Student: Our target is an F-box domain-containing protein from Morella rubra, possibly just one domain of it, and the binder is a minibinder of 68 residues. Here are the starting sequences.
Target: MATKIQKTIQAQTKENGRLPYLPLDVLIIIASYVAKRDANDWKQLKLVSQEFYHAASNQLSFKRMNLEDYCTPWLPTLAWHRVKQFCREARNPHEVFMEAARHLREEGITRLAIDKLRASASEGHKSARFFMAILYNAAQEETFRAQARNIIWHLRTQLGRKGMRILISVMRGWLTHHIGYGGLNFHVDKYVLCPDGYDPPFMADRGRKGQKKALL
Starting binder: MLEKFKKIIKEMKDIVKKHPNDELEYYYKKAKKAFKLFKKSDSEEDRKEILKEAKYYRNQFLEVLKNL

Predicted starting complex, target first:
Amino acid sequence: MATKIQKTIQAQTKENGRLPYLPLDVLIIIASYVAKRDANDWKQLKLVSQEFYHAASNQLSFKRMNLEDYCTPWLPTLAWHRVKQFCREARNPHEVFMEAARHLREEGITRLAIDKLRASASEGHKSARFFMAILYNAAQEETFRAQARNIIWHLRTQLGRKGMRILISVMRGWLTHHIGYGGLNFHVDKYVLCPDGYDPPFMADRGRKGQKKALL
Amino acid sequence: MLEKFKKIIKEMKDIVKKHPNDELEYYYKKAKKAFKLFKKSDSEEDRKEILKEAKYYRNQFLEVLKNL
């Protein structure tokens, strides 16, 4: 998509000797595809013209930007600090994953952390999907374990053997160095994994207590 | 620290050649990409953060290598 659009712009520019006029909403879509494919190319696109600068600064680019493949999963870089802030404001799935990871480290396995992780996973974030599978498997309930197996099967199908090995390695780094869930034998209260959003008052305290034990 | 960074990338490349492994290759490519960004950077603050990113990938590379 973005490659065909870029070739069209280049052809029209060559024919007219000037950059062709395109409506702002079209430029916004173009910029968002560039951001999703390669965040570095998106950064260069901002330097092409004032029109592209404005279009690339739209929230759609920040929402769609591929941060998972271009940033350290756990170490933000200041080279991208403003961009990452805009991505957080746009609810980019990688930034939502980062929020979930910080919450898991600081507060444990709570409903809020799981909701953020699930939201990121639902938008296709690979590490978020994998971590949801880990949590589902740790709930010690066959229904959740079946969901974990389905997620893993889907990831293996999507990524292949090589991609899956890399994802496991990346996730091991997160678990070991940043979240603090060293073993995979931690317990998860199944009620914090419930998708209906219901959280009875007596179950909220059990969730926090159980999650503290898993973190310790 | 450009020359030291370049030497680190060279050493990782040589290890990947001797021990073909998808995880080692992944972390080598990530560190190499960080090196390219380091060379392009105009900002000392950006260079410091890019170096931290490269060190993270190098550490992950070494961790994988230890477990081979």
What does the site look like?

Tutor: It has two parts. One is a helical surface running from K162 to H178 on the target, rich in positive charge (K162, R165, R172) but with a greasy patch at I166 and V170. The other is a stretch of loop from D69 to W80, with Y70, prolines and exposed backbone. The binder meets both with its helices 2 and 3. In the starting design, binder D22 and E23 pair with the target's arginines, Y26 covers I166 and V170, Y27 hydrogen-bonds to S169, E53 meets T72, and E63 hydrogen-bonds to H177.

Student: How do we know what each change does?

Tutor: Only by computation: every effect we discuss comes from an interface score given by a structure prediction model, and the structures are modelled too. Nothing here is measured.

Student: Then take Y27→N/E63→Y, on helices 2 and 3. Is this pair expected to increase the affinity of the binder for the target?

Tutor: No; a large decrease is expected, so the starting design remains the reference. Y27 packs against the target's S169 and hydrogen-bonds to it, while E63 hydrogen-bonds to H177. With both replaced, the model no longer places the binder confidently. Asparagine is smaller than tyrosine and lacks its ring, which may matter, but the two substitutions can't be separated here.

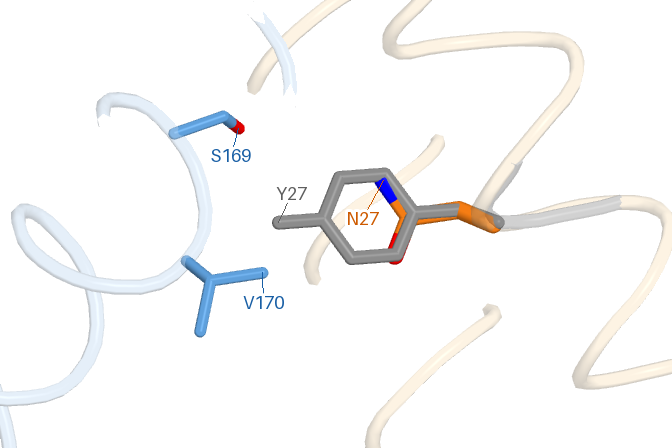
Close-up of Y27→N laid onto the earlier design's pose, with the old side chain in gray, the new one in orange and target residues S169 and V170 in blue. Each close-up shows one of several predicted models, with close polar atoms joined by dashes; a bond that most other predictions lack is treated as absent in the text.

Student: Next, E49→S/N67→R, both on helix 3. Which is predicted to bind more strongly, this variant or the reference?

Tutor: The variant, by a plain margin, so both substitutions are carried forward. E49 makes only slight contact with the target's P76 and T77; S49 hydrogen-bonds to the backbone of W74 and L75. N67 has no steady contact, whereas R67 lies against R172, despite the like charges. A small polar side chain plausibly suits exposed loop backbone, but the gain belongs to the pair.

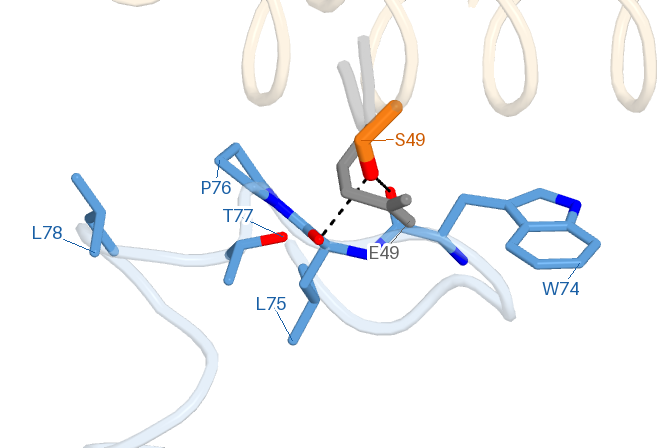
Close-up of E49→S beside target residues W74, L75, P76, T77 and L78.

Student: Now Y26→N on helix 2. Does predicted binding to the target drop?

Tutor: Yes, it drops a long way, and the reference stays put. Y26 sits over the target's I166 and V170, both hydrophobic. With asparagine there, no reliable pose emerges. The likely reason is that a small polar side chain is a poor partner for a greasy patch that an aromatic ring covers well.

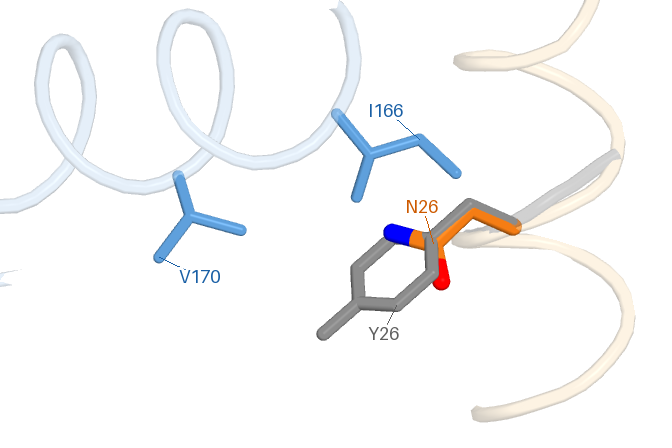
Close-up of Y26→N laid onto the earlier design's pose, with target residues I166 and V170.

Student: What about its neighbor, E23→A? Does that do anything to binding at all?

Tutor: Yes, it is predicted to weaken it greatly, so E23 is kept. E23 lies against the target's R165 and S169 and hydrogen-bonds to S169. Alanine brings no charge and no hydrogen-bonding side chain, and the model loses confidence in the pose. Losing an acid in such a positive neighborhood probably explains much of this.

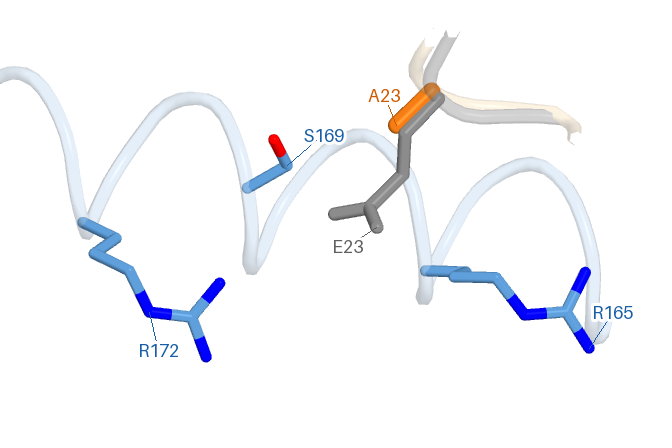
Close-up of E23→A laid onto the earlier design's pose, with target residues R165, S169 and R172.

Student: Back to helix 3, with Q60→M. Is it a gain-of-affinity substitution?

Tutor: Yes, predicted affinity improves by a large margin, and M60 joins the reference. Q60 hydrogen-bonds to the target's H177; M60 gives that up and rests on G173 instead. Elsewhere, the binder's D46 now packs on L78. Glycine has no side chain, so a flexible, hydrophobic methionine may fill the space over it better than a polar glutamine.

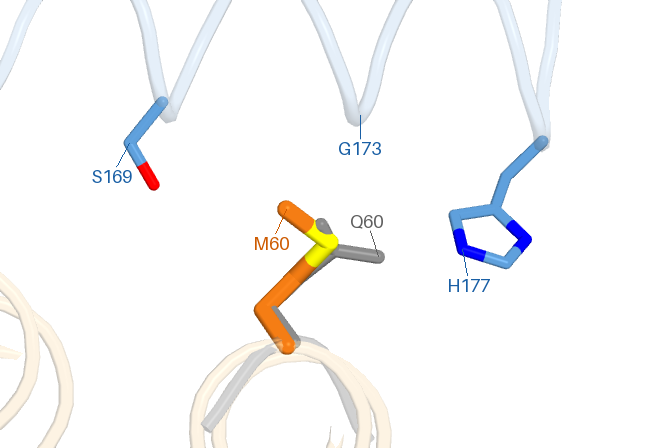
Close-up of Q60→M near target residues S169, G173 and H177.

Student: Could you describe how Y56→I/E63→D fares against the reference?

Tutor: It is expected to fare far worse, and it is dropped. Y56 packs on the target's W74, H177 and H178; I56 reaches W74 and L75 but loses both histidines. D63 keeps the hydrogen bond to H177 without the packing that E63 adds. The whole pose shifts too. Loss of the aromatic ring is a plausible contributor, though the pair doesn't tell us which substitution costs more.

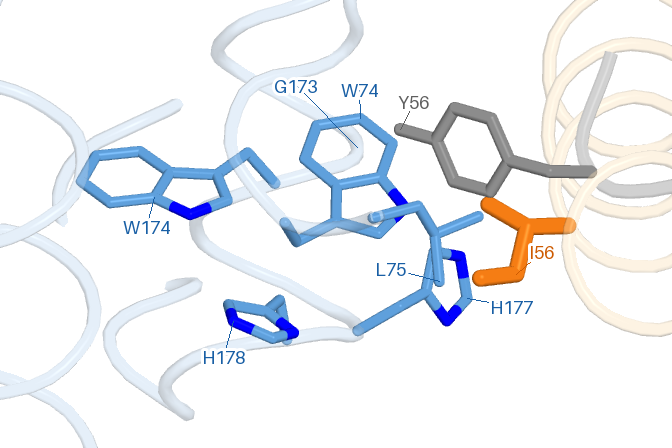
Close-up of Y56→I with target residues W74, L75, G173, W174, H177 and H178.

Student: Suppose position 60 becomes charged, M60→K. Is that expected to increase affinity?

Tutor: No; a large decrease is expected, and M60 stays. It packs on the target's G173, while K60 only grazes S169, R172, G173 and H177. R67 also loses its packing on R172, although Y56 gains contact with T72. The simplest inference is that a positive charge is unwelcome so near R172, where a neutral, hydrophobic side chain fits.

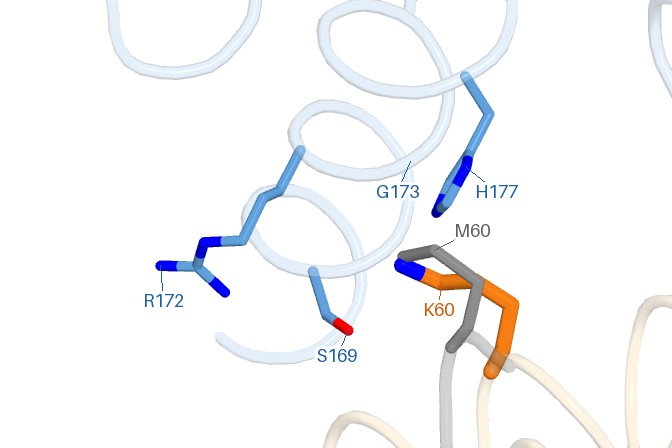
Close-up of M60→K near target residues S169, R172, G173 and H177.

Student: E63→N comes alone this time. Rank it against the reference: which is predicted to bind more strongly?

Tutor: The reference, by a plain margin, so E63 remains. N63 keeps the hydrogen bond to the target's H177 but loses E63's packing on that residue. Asparagine is shorter and uncharged, and either difference could account for the loss.

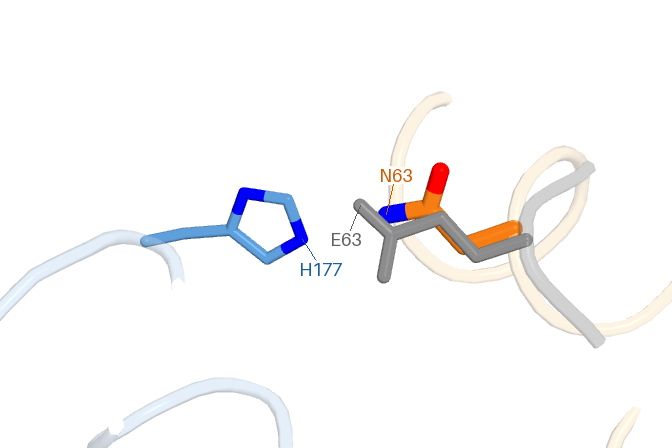
Close-up of E63→N beside target residue H177.

Student: Now a shorter acid on the same helix, E53→D. Does predicted binding drop?

Tutor: No, it holds about steady, and with no gain to adopt, the reference keeps E53. Both side chains pack on the target's T72, and D53 adds a hydrogen bond to it. Nearby, K33 hydrogen-bonds to Y70 and Y56 touches T72. The negative charge is preserved, which may be why so little changes; the extra contacts bring no predicted benefit.

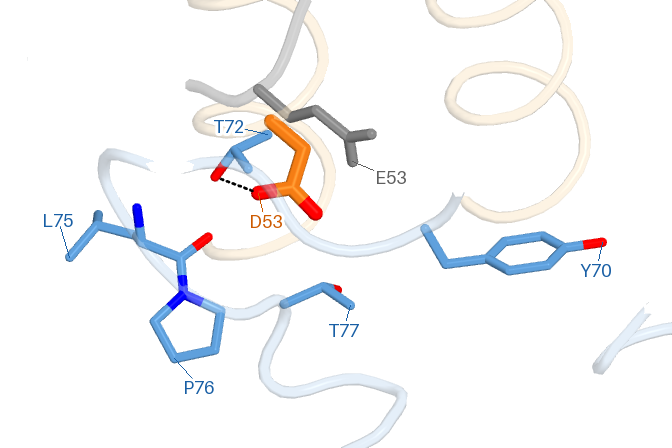
Close-up of E53→D with target residues Y70, T72, L75, P76 and T77.

Student: And D22→Y, at the start of the helix 2 contacts? Does it do anything to binding?

Tutor: Not really; it is predicted to be about neutral, and D22 is retained. D22 packs on the target's K162 and forms a salt bridge with R165. Y22 gives up the salt bridge but packs on both residues. An aromatic ring can lie well against long, positively charged side chains, so one kind of contact may be making up for the other.

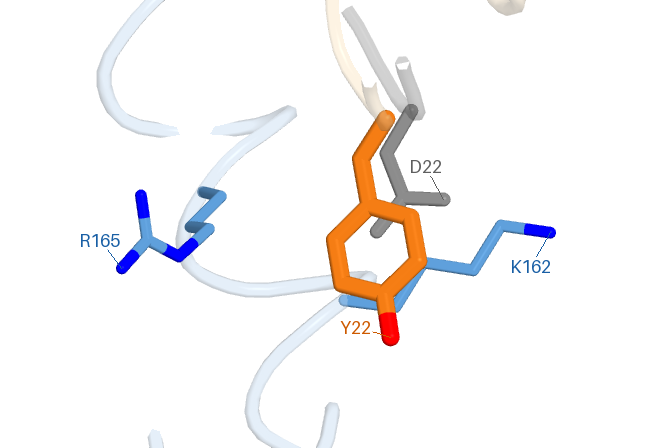
Close-up of D22→Y with target residues K162 and R165.

Student: Y56→Q/R67→D puts an acid near R172. Is this a gain-of-affinity variant?

Tutor: No, it is predicted to reduce affinity greatly, and the reference is unchanged. D67 does form a salt bridge with the target's R172, replacing a like-charged neighbor. But Q56 has no steady contact, where Y56 packs on W74, H177 and H178. Losing that aromatic contact may outweigh the new salt bridge, though the pair can't prove it.

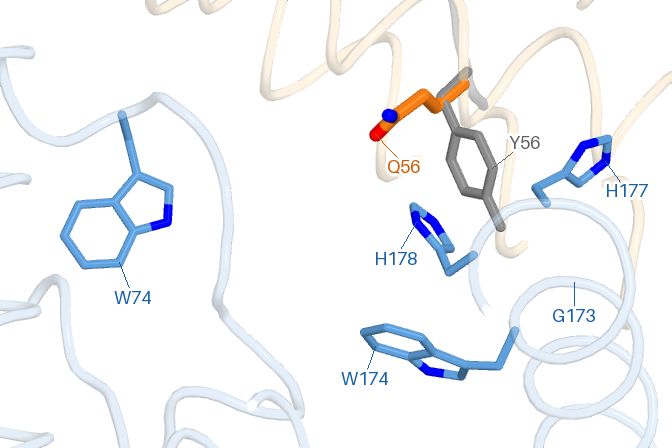
Close-up of Y56→Q with target residues W74, G173, W174, H177 and H178.

Student: What if both ends of that region turn greasy, as in E63→L/R67→L? How does it fare?

Tutor: It is expected to fare far worse, so E63 and R67 both stay. E63 hydrogen-bonds to the target's H177 and packs on it; R67 packs on R172. With two leucines the model finds no pose it trusts. Leucine can't hydrogen-bond through its side chain, which may hurt at 63, but the separate contributions are unknown.

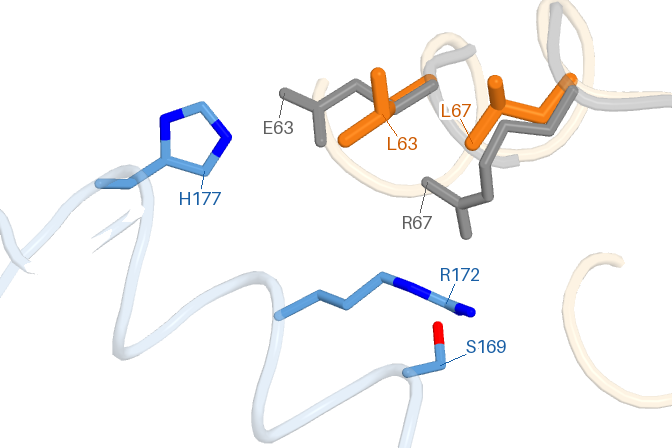
Close-up of E63→L/R67→L laid onto the earlier design's pose, with target residues S169, R172 and H177.

Student: Then I50→Y, on helix 3 facing the loop. Is an increase in affinity expected?

Tutor: Yes, a plain increase is expected, and Y50 is carried forward. I50 hardly contacts the target's T77. Y50 packs on Y70 and T77 and hydrogen-bonds to the backbone of Y70. Around it, K33 forms a salt bridge with D69 and L37 packs on Y70, while K30 loses its hydrogen bond to the D69 backbone. Tyrosine's size and its mix of ring and hydroxyl probably suit this loop.

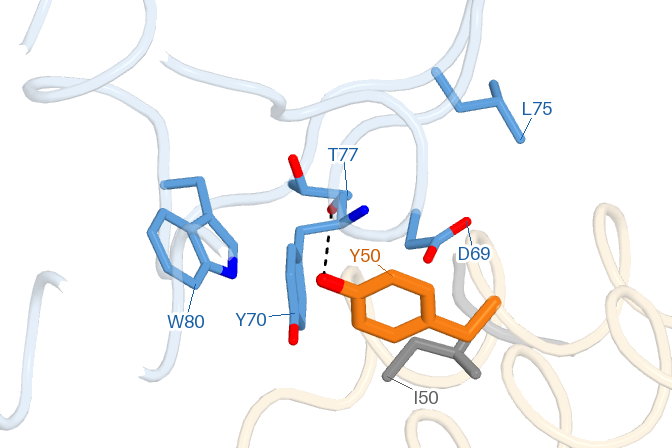
Close-up of I50→Y with target residues D69, Y70, L75, T77 and W80.

Student: L37 now touches Y70 as well. With L37→R, which is predicted to bind more strongly?

Tutor: The reference, plainly, so L37 stays. R37 actually gains hydrogen bonds to Y70 and to the backbone of D69. However, K33 stops packing on D69, E45 stops packing on P76, and Y50 loses its hydrogen bond to the Y70 backbone. A bulky charged side chain may be disturbing neighbors that already work together.

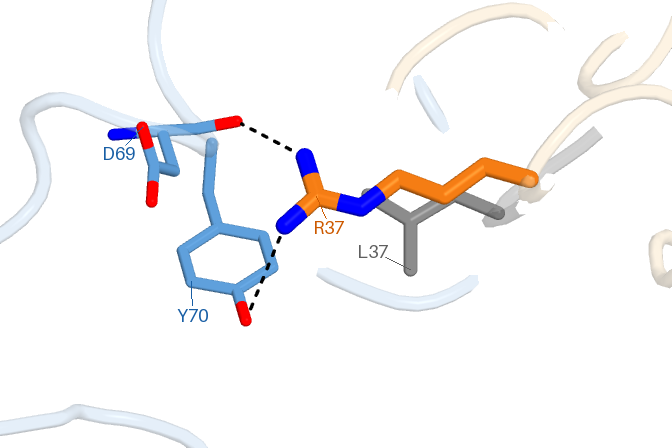
Close-up of L37→R with target residues D69 and Y70.

Student: Last, D46→N on helix 3. Does predicted binding drop?

Tutor: Yes, it drops plainly, and D46 is kept. Both side chains pack on the target's T77 and L78 and hydrogen-bond to the L78 backbone, but N46 loses the hydrogen bond to the A79 backbone. E45 also loses its packing on P76. The sizes are nearly equal, so the missing negative charge is a reasonable suspect.

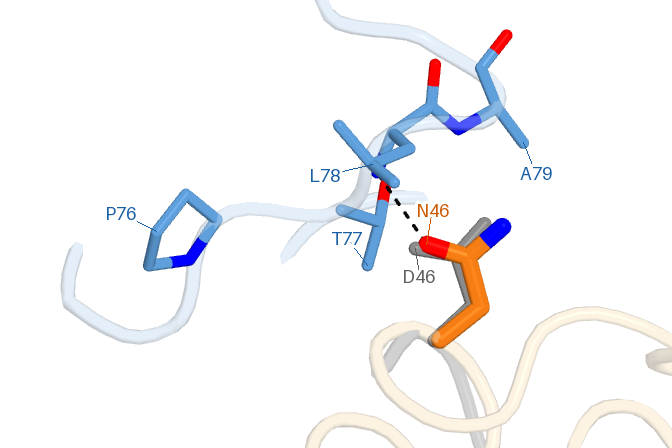
Close-up of D46→N with target residues P76, T77, L78 and A79.

Student: So which design comes out best overall?

Tutor: The one carrying E49→S, N67→R, Q60→M and I50→Y, predicted to bind far more strongly than the starting design.
Final binder: MLEKFKKIIKEMKDIVKKHPNDELEYYYKKAKKAFKLFKKSDSEEDRKSYLKEAKYYRNMFLEVLKRL

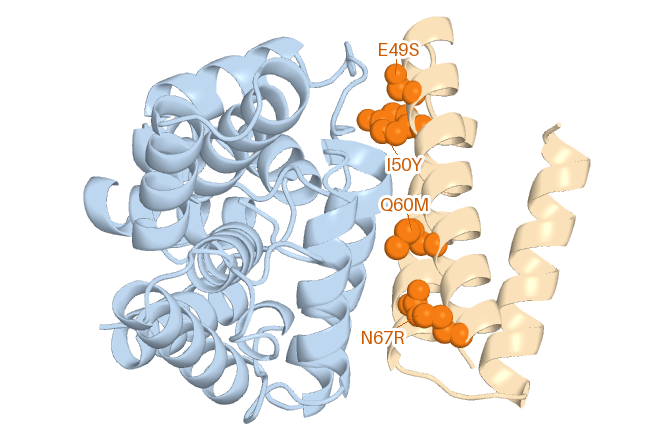
The whole final complex, with the target in pale blue, the binder in pale orange and the side chains that differ from the start as orange spheres.

Student: What, then, does this target want from a binder?

Tutor: On the helical surface, the predictions favor an aromatic side chain at 26 for I166 and V170, and an acid at 23 near R165 and S169. Tyrosine at 27 looks valuable, but it was only changed together with E63. Position 22 is more forgiving: aspartate and tyrosine come out about equal.

Further along, position 60 favors methionine over glutamine, and lysine is strongly disfavored. Glutamate is the best choice seen at 63: asparagine alone is worse, and the other replacements fail in pairs. Keeping tyrosine at 56 seems wise, though both of its replacements also came with a second change.

Facing the loop, the predictions favor tyrosine at 50, leucine at 37 and aspartate at 46, while either acid serves at 53. Serine at 49 and arginine at 67 helped as a pair, so their individual worth is open.

What to avoid is a small or polar side chain over the greasy patch, lost acids at 23, 46 and 63, and new positive charge at 60 or 37. And don't just count hydrogen bonds: L37→R gained some and was still predicted to bind less well.